The starting design is an antibody Fv, a heavy and a light variable domain, with no reliably predicted way of sitting on its target. That target is an HTH arsR-type domain-containing protein from an unclassified Caldithrix, possibly just one domain of it. All structures and outcomes here come from computation, and none has been measured.

Target sequence: MISDLHEFFKALGDFTRLRIINLLIHLPALNVNDLCAILNQPQSKISRHLNVLRNTKWVIFTRRDKWIYYKVNPEVNQLLLNVLKEIFQGHLQYESDLKNARSKYGNELMKKQIT

Starting design: VH: QVQLTESGPGLVAPSQSLSITCTVSGFSLTYYDVHWVRQPPGKGLEWLVVIPWDDDKSYNSALKSRLSISKDNSKSQVFLKMNSLQTDDTAMYYCAREGNEFYWGQGTTLTVSS VL: DIELTQSPATLSVTPGDSVSLSCRASQSVDDFLHWYQQKSHESPRLLIKYATQLVSGIPSRFSGSGSGTDFTLSINSVETEDFGMYFCQQILSQELTFGGGTKLEIK

This is the structural model for those sequences.
């Protein structure tokens, strides 16, 4: 299903998109407001990067009430996701982002992990 | 490849219940949302219900009292039930997988007639 | 409910003509709008996703434009295979809604 490998991997060439991907690999789903708060970035920037990730098939979204939540596209190769997880480990910004996410949205995120 | 296939009774008498099954392949019901949509002959599409990946269902408010939906993730099946059928429930019934794109089944015709 | 109003209801054209179909939303849906083609006795076929993005395998004569409340599907040089119904669909709200459709028919 991911047929344009060039554009798919090109999406990784941005610091903000890598930070978003790292969060979504470890967490079940986040909306735009969550990402803005965790990453300390303006909504217009986050939305633009989410559109790139959506268009390159890195993420899909679902609706909950009136909110749109993004999650990693299940069609992304799991071995690749595991490699990215290992690569992000130990890098300060990515670890700080996960710490922020867990402390700020822990209860909400735990609710969405139950399926 | 993504496929959805609806199967149902075809013809049902008024006041009876509709039960139709959507059998899916090429994706998991634990990751994707499935919708039911109907189309009366010669008319537009009407959304009925969604059963999301996490089972937090949502219904067309006008039809909620007559609809129920469930799924069996291990069998890759989604089940729609509609009670108290009337002749204006005659339509093509589709299931569709939502993601970044919609994938539609071929549909199954329901005729409600005495 | 987010209502979608499509116009015109019917568009009669000769193959080779270029046409534009309108979809208007009762409130902003940002870019969460899809365009479909539906031929008799077939399920809907996705043409344009997210208002402007051509779906893989759809001919380049199809294009989409707009955001917010006003959306347009354009067909440059209509071919005989393009006749049928065209629907817009909003996917912003959980209660999905569809436009009433535009019938594209041979003049």
């Amino acid at each position: 299903m991911i047929s344009d490998l060039h554009e798919f991997f090109k999406a990784l060439g941005d610091f903000t998109r890598l930070r978003i991907i790292n969060l979504l690999i470890h967490l079940p789903a986040l909306n735009v407001n969550d990402l803005c708060a965790i990453l300390n970035q303006p909504q217009s920037k986050i939305s633009r990067h989410l559109n790139v990730l959506r268009n390159t098939k890195w993420v899909i979204f679902t609706r909950r009430d009136k909110w749109i939540y993004y999650k990693v596209n299940p069609e992304v190769n799991q071995l690749l996701l595991n490699v990215l997880k290992e690569i992000f480990q130990g890098h300060l910004q990515y670890e700080s982002d996960l710490k922020n996410a867990r402390s700020k949205y822990g209860n909400e995120l735990m609710k969405k992990q139950i399926t | 490849q993504v496929q959805l296939t609806e199967s149902g009774p075809g013809l049902v008498a008024p006041s009876q219940s509709l039960s139709i099954t959507c059998t899916v392949s090429g994706f998991s019901l634990t990751y994707y949302d499935v919708h039911w949509v109907r189309q009366p002959p010669g008319k537009g599409l009407e959304w009925l219900v969604v059963i999301p990946w996490d089972d937090d269902k949502s219904y067309n408010s006008a039809l909620k009292s007559r609809l129920s939906i469930s799924k069996d993730n291990s069998k890759s099946q989604v089940f729609l039930k509609m009670n108290s059928l009337q002749t204006d429930d005659t339509a093509m019934y589709y299931c569709a997988r939502e993601g970044n794109e919609f994938y539609w089944g071929q549909g199954t015709t329901l005729t409600v007639s005495s | 409910d987010i209502e979608l109003t499509q116009s015109p209801a019917t568009l009669s054209v000769t193959p080779g003509d270029s046409v534009s179909l309108s979809c208007r939303a009762s409130q902003s849906v940002d870019d969460f709008l899809h365009w479909y083609q539906q031929k008799s006795h077939e399920s809907p076929r996705l043409l344009i996703k997210y208002a402007t993005q051509l779906v893989s395998g759809i001919p380049s004569r199809f294009s989409g434009s707009g955001s917010g409340t006003d959306f347009t599907l354009s067909i440059n040089s209509v071919e005989t295979e393009d006749f049928g119904m065209y629907f817009c669909q909003q996917i912003l709200s959980q209660e999905l809604t569809f436009g009433g459709g535009t019938k594209l028919e041979i003049k």

Residues are numbered sequentially along each chain, not by an antibody scheme. Binder residues are marked heavy or light, and the baseline is the best design so far.

Problem: What happens when heavy Asp56 goes to Ser in CDR-H2 and heavy Glu98 to Tyr in CDR-H3? Without a settled pose, neither acid has known contacts.

Solution: The variant is predicted to bind more weakly and is set aside. Its placement is also uncertain. Removing negative charge may be the cost, but no contacts confirm that.

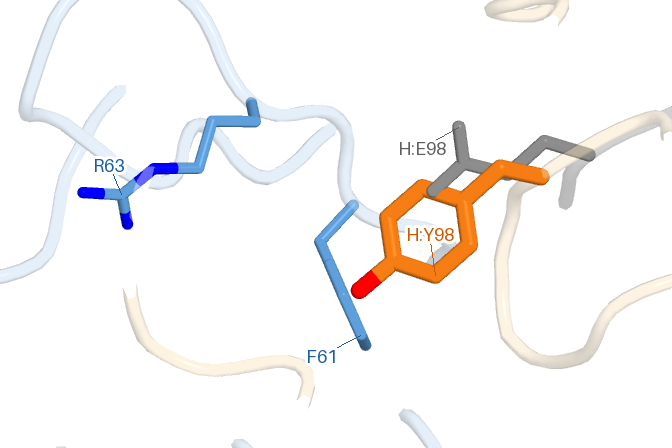
Heavy Glu98 to Tyr near target Phe61 and Arg63, with the old side chain gray, the new one orange and target residues blue. Here and below, any dashes link polar atoms that lie close in one sampled model; some don't hold up in repeat predictions, and the text doesn't count them.

Problem: How does the starting design respond to heavy Glu98 to Leu with heavy Tyr103 to Trp? Both lie in CDR-H3, without identifiable partners.

Solution: The result is a predicted loss. Making the loop more hydrophobic yields no dependable pose, and the changes cannot be judged separately.

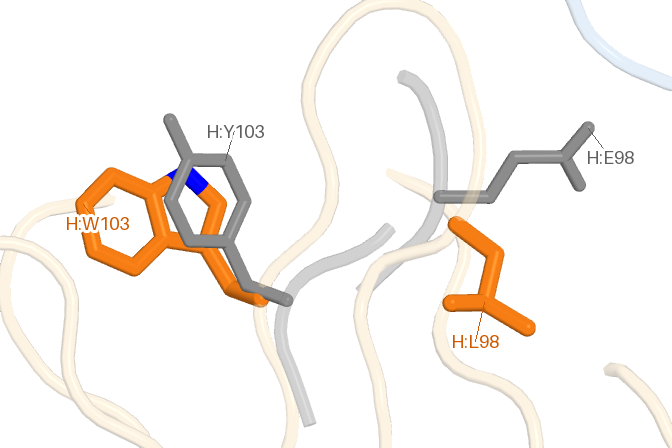
Heavy Glu98 to Leu and heavy Tyr103 to Trp, with the old binder laid onto the new pose and no target residue near enough to draw.

Problem: What about heavy Glu98 to Lys with light Leu92 to Pro in CDR-L3? Neither original residue can be placed against the target.

Solution: Predicted binding is weaker, so the baseline stays. One change reverses a charge and the other restricts the backbone, but with the pose unresolved either could be responsible.

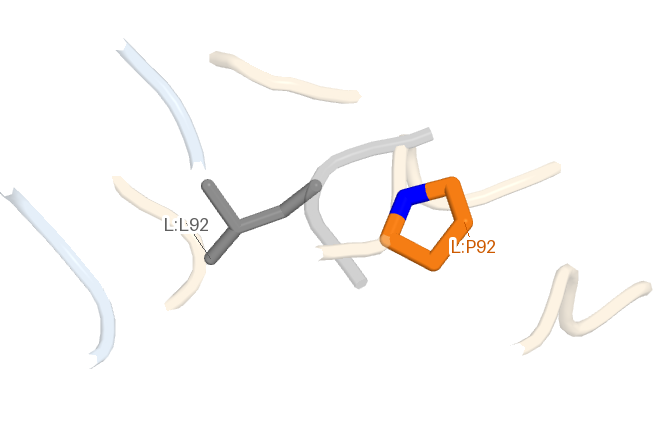
Light Leu92 to Pro, with the old binder laid onto the new pose and no target residue within drawing range.

Problem: What does heavy Tyr32 to Lys do alone? This CDR-H1 ring has no established contacts.

Solution: It brings a predicted loss and is dropped. A flexible, positive side chain appears less suitable here than the ring, though the model again offers no trustworthy interface to show why.

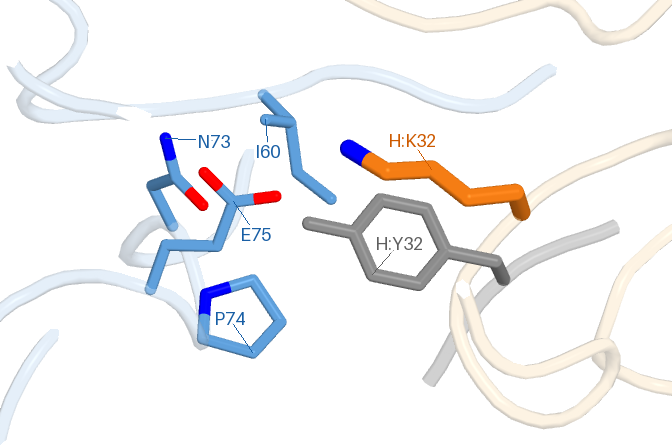
Heavy Tyr32 to Lys with target Ile60, Asn73, Pro74 and Glu75.

Problem: How does heavy Tyr103 to Pro fare with light Asp31 to Pro in CDR-L1? What the old residues touch is unknown.

Solution: This variant is expected to bind more weakly, and the starting design remains the baseline. Prolines might distort the loops, but no clear pose emerges to test that idea.

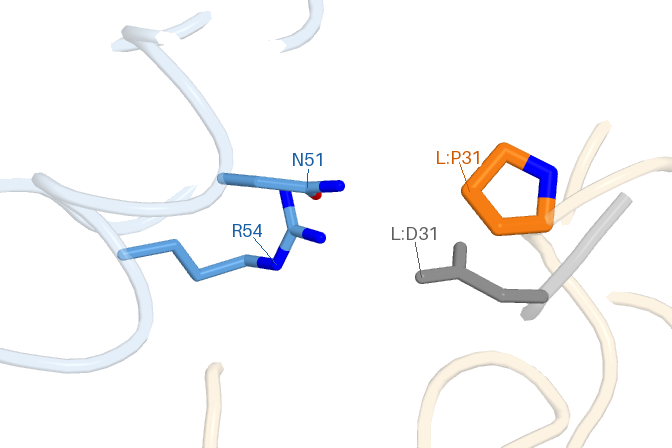
Light Asp31 to Pro with target Asn51 and Arg54.

Problem: What follows from heavy Asn100 to Tyr? The small CDR-H3 amide has no assignable partner.

Solution: The variant is predicted to bind far more tightly and becomes the baseline. A credible pose appears, with heavy Tyr100 against target Arg54 and Asn55 in a helix and Lys57 in the following loop. Aromatic rings lie well along arginine and lysine side chains, so this one probably supplies an anchor that asparagine is too small to offer.

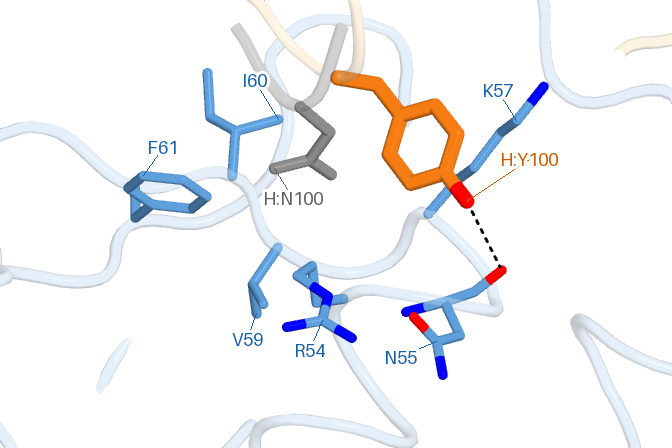
Heavy Asn100 to Tyr with target Arg54, Asn55, Lys57, Val59, Ile60 and Phe61.

Problem: What is the effect of heavy Tyr31 to Ser with light Phe32 to Leu? The tyrosine, in CDR-H1, rests on target Pro74 and hydrogen-bonds through its backbone to target Lys71. The phenylalanine, in CDR-L1, meets target Phe61 and Ile68.

Solution: The pair gives a predicted gain, and both changes carry forward. Heavy Ser31 keeps the tyrosine's contacts, suggesting that the ring is dispensable. Light Leu32 holds target Phe61 but gives up Ile68, while packing also lapses between heavy Asp56 and target Arg64 and between heavy Tyr100 and target Asn55. These contacts do not explain the gain, and neither change can take sole credit.

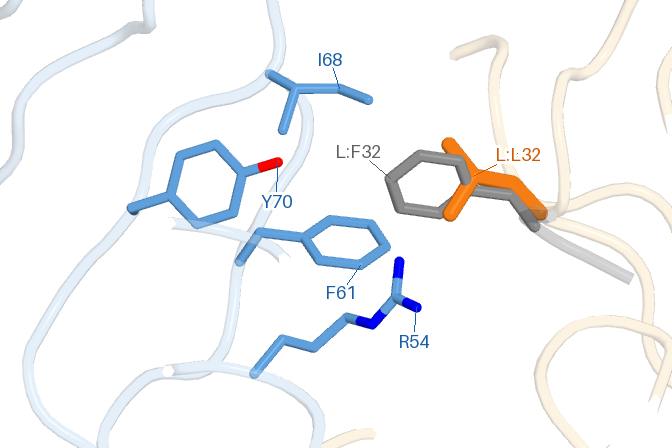
Light Phe32 to Leu with target Arg54, Phe61, Ile68 and Tyr70.

Problem: What comes of light Gln94 to Ser? This CDR-L3 glutamine lies against target Arg63 and Asp65 and hydrogen-bonds to their backbones.

Solution: Predicted binding tightens, making this the new baseline. Light Ser94 keeps the bond to target Asp65 and touches target Lys66. Heavy Tyr32 now reaches target Ile60, and heavy Asp33 gains packing on target Thr62 and a bond to the backbone of target Arg63. Light Leu96 leaves that arginine, and light Lys49 no longer sits near the like charge of target Lys57. The shorter side chain may let the whole Fv settle more comfortably.

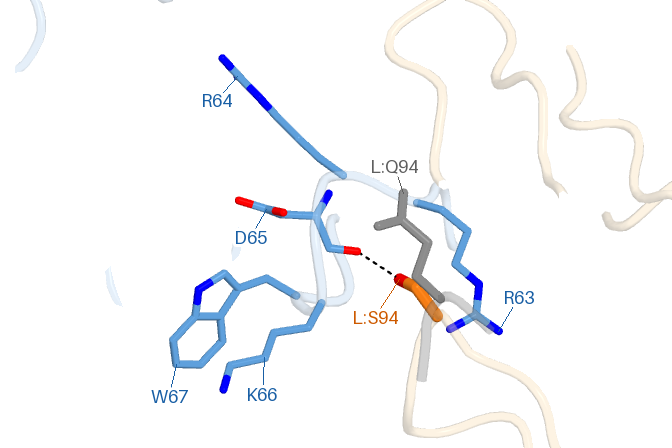
Light Gln94 to Ser with target residues Arg63 through Trp67.

Problem: How does the baseline take heavy Asp33 to Ser? The CDR-H1 aspartate presses against target Thr62 and hydrogen-bonds to both it and the backbone of target Arg63.

Solution: A large predicted loss rules the change out. Serine retains only the bond to target Thr62. Aspartate's reach probably matters for gripping this strand, and its charge may suit the basic surroundings.

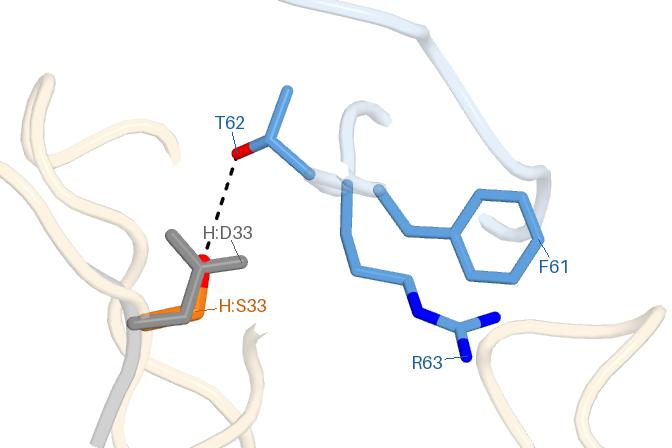
Heavy Asp33 to Ser with target Phe61, Thr62 and Arg63.

Problem: What does heavy His35 to Asp do? The histidine, at the end of CDR-H1, only grazes target Arg63.

Solution: The variant is predicted to bind more weakly and is not kept, even though heavy Asp35 forms a salt bridge with target Arg63. That arginine gains packing from light Leu96 and a bond from the backbone of light Ser94, but loses one from the backbone of light Ile91. Heavy Tyr32 also bonds to target Glu75. Since heavy Glu98 already pairs with the arginine, another acid may not repay the cost of shedding its water.

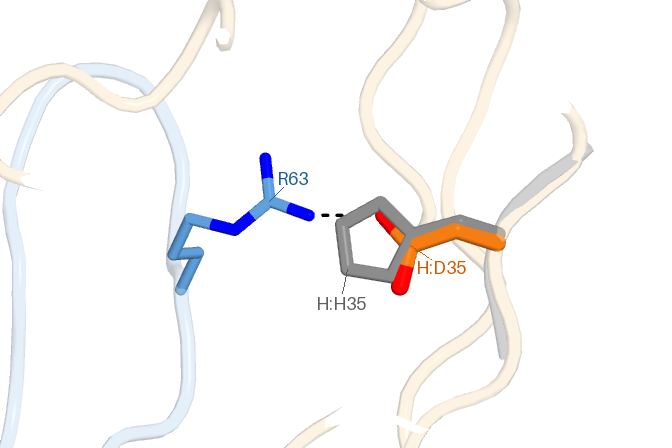
Heavy His35 to Asp with target Arg63.

Problem: What happens with light Leu92 to Phe? The leucine lightly brushes target Arg63, Lys66 and Ile68.

Solution: The baseline stands, as this is a predicted loss. The ring skims only target Ile68, and heavy Val50 loses its hold on target Arg63. The added bulk seems to find no pocket and may disturb the nearby fit.

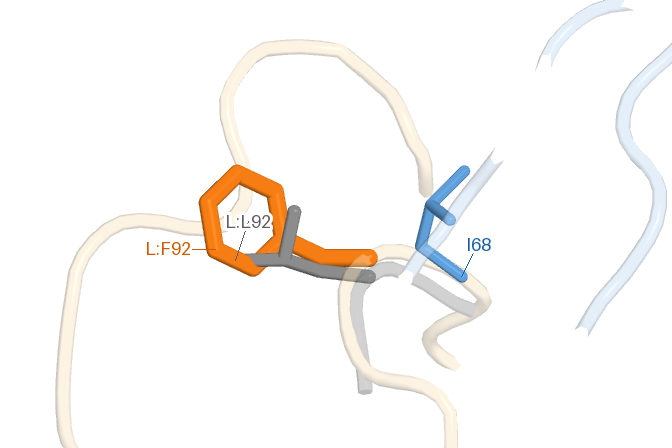
Light Leu92 to Phe with target Ile68.

Problem: What results from heavy Glu98 to Gln, which keeps the shape and removes the charge? The glutamate forms a salt bridge with target Arg63.

Solution: Binding is predicted to be far weaker, and glutamate stays. Glutamine hydrogen-bonds to target Arg63 and the backbone of target Phe61, but the salt bridge is gone and light Lys49 again approaches target Lys57. Negative charge is probably what counts, consistent with the predicted losses of the variants carrying Tyr, Leu or Lys here.

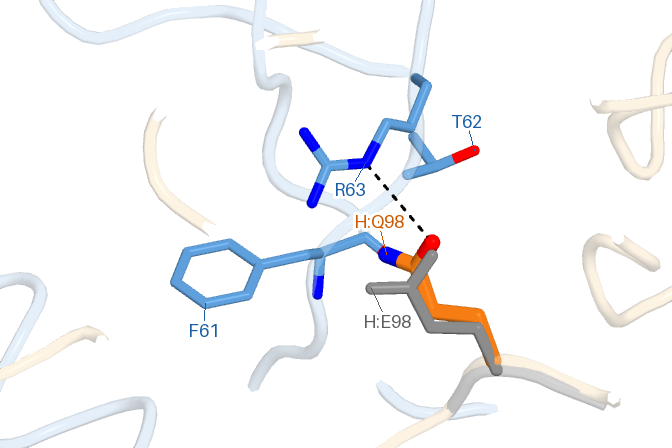
Heavy Glu98 to Gln with target Phe61, Thr62 and Arg63.

Problem: How does light Tyr50 to Leu fare? This CDR-L2 ring lies against target Arg54 and Phe61.

Solution: It is expected to bind more weakly and is discarded. Leucine keeps target Phe61 but misses Arg54. New contacts from heavy Tyr32 to target Glu75 and heavy Pro52 to target Arg63 do not compensate. A broad ring seems better able to span helix and strand.

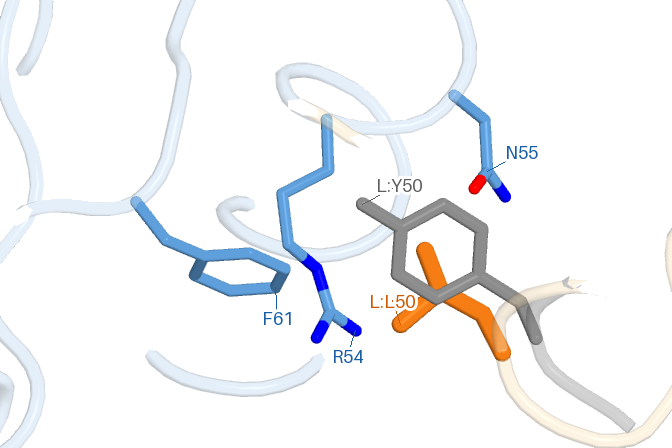
Light Tyr50 to Leu with target Arg54, Asn55 and Phe61.

Problem: What about heavy Asp33 to Gly with light Ser94 to Gln? The aspartate holds target Thr62 and the backbone of target Arg63, while the serine bonds to the backbone of target Asp65 and touches target Lys66.

Solution: The predicted loss is large, and both changes are dropped. The model can no longer place the Fv with confidence. Both may contribute, since shortening heavy Asp33 is costly alone and glutamine at light 94 has already fared worse than serine.

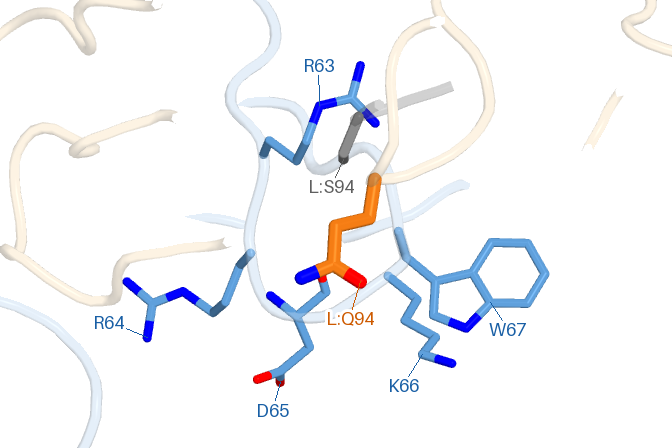
Light Ser94 to Gln with target residues Arg63 through Trp67.

Problem: What follows from heavy Gly99 to Ser with light Ile91 to Val? The CDR-H3 glycine just reaches target Ile60. The CDR-L3 isoleucine leans on target Phe61 and bonds through its backbone to target Arg63.

Solution: This variant is predicted to bind much more weakly, leaving the baseline unchanged. Heavy Ser99 only brushes target Ile60 and Phe61, and light Val91 keeps the backbone bond without the packing. Heavy Val50 leaves target Arg63, while heavy Tyr100 gains a bond to target Asn73. Thinner hydrophobic contact, reduced loop flexibility or both could be responsible.

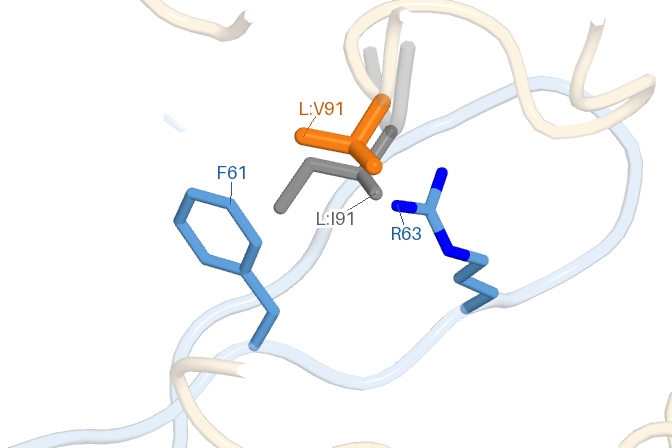
Light Ile91 to Val with target Phe61 and Arg63.

Problem: What is the effect of heavy Tyr100 to Gln with light Tyr50 to Pro? Both rings rest on target Arg54, the heavy one also meeting target Lys57 and the light one target Phe61.

Solution: Predicted binding weakens, and the tyrosines stay. Heavy Gln100 keeps target Lys57 and bonds to the backbone of target Arg54, while light Pro50 makes only slight contact with target Arg54 and Asn55. Heavy Glu98 gains packing on target Phe61 and light Gln53 on target Asn55, but light Asp31 loses its salt bridge to target Arg54. Uncovering that arginine is a plausible cause, though the changes cannot be separated.

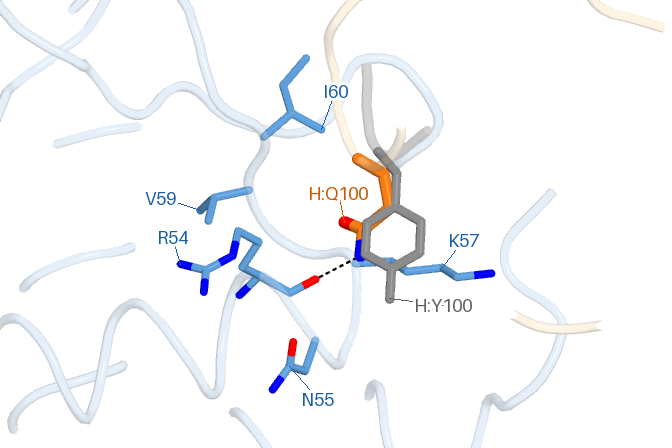
Heavy Tyr100 to Gln with target Arg54, Asn55, Lys57, Val59 and Ile60.

The best design overall carries heavy Asn100 to Tyr, heavy Tyr31 to Ser, light Phe32 to Leu and light Gln94 to Ser. It is predicted to bind far more tightly than the start, with moderate confidence in the modelled interface.

Final design: VH: QVQLTESGPGLVAPSQSLSITCTVSGFSLTSYDVHWVRQPPGKGLEWLVVIPWDDDKSYNSALKSRLSISKDNSKSQVFLKMNSLQTDDTAMYYCAREGYEFYWGQGTTLTVSS VL: DIELTQSPATLSVTPGDSVSLSCRASQSVDDLLHWYQQKSHESPRLLIKYATQLVSGIPSRFSGSGSGTDFTLSINSVETEDFGMYFCQQILSSELTFGGGTKLEIK

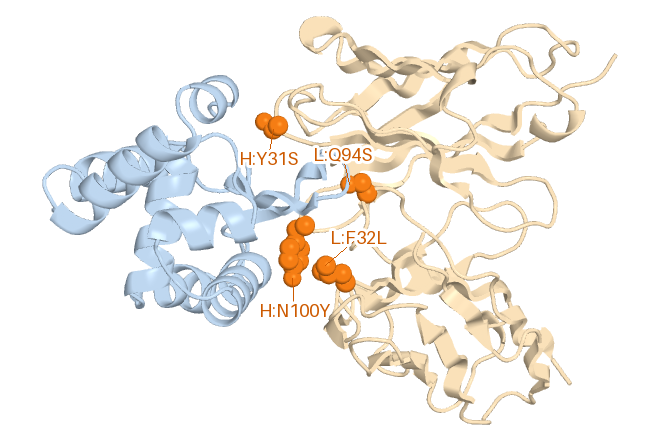
The whole final complex, with the target pale blue, the binder pale orange and side chains that differ from the start as orange spheres.

Against this target, the predictions favor well-placed acids along the strand bearing Thr62 and Arg63: glutamate at heavy 98 for the salt bridge and aspartate at heavy 33 for hydrogen bonds. They favor tyrosines at heavy 100 and light 50 against target Arg54, and a short serine at light 94 beside the loop at target Asp65. Target Phe61 is covered by the hydrophobic side chains of light Leu32, Tyr50 and Ile91. The model also pairs light Asp31 with target Arg54 and heavy Asp56 with target Arg64, and sets heavy Trp53 against target Pro28, Thr62 and Lys71, though no variant isolates their contributions.

The predictions argue against neutralizing heavy Glu98, shortening heavy Asp33, giving up the tyrosines around target Arg54, or trimming light Ile91 while replacing heavy Gly99. They also disfavor lysine at heavy 32, a phenylalanine ring at light 92 and an extra acid at heavy 35, where even a new salt bridge comes with a predicted loss.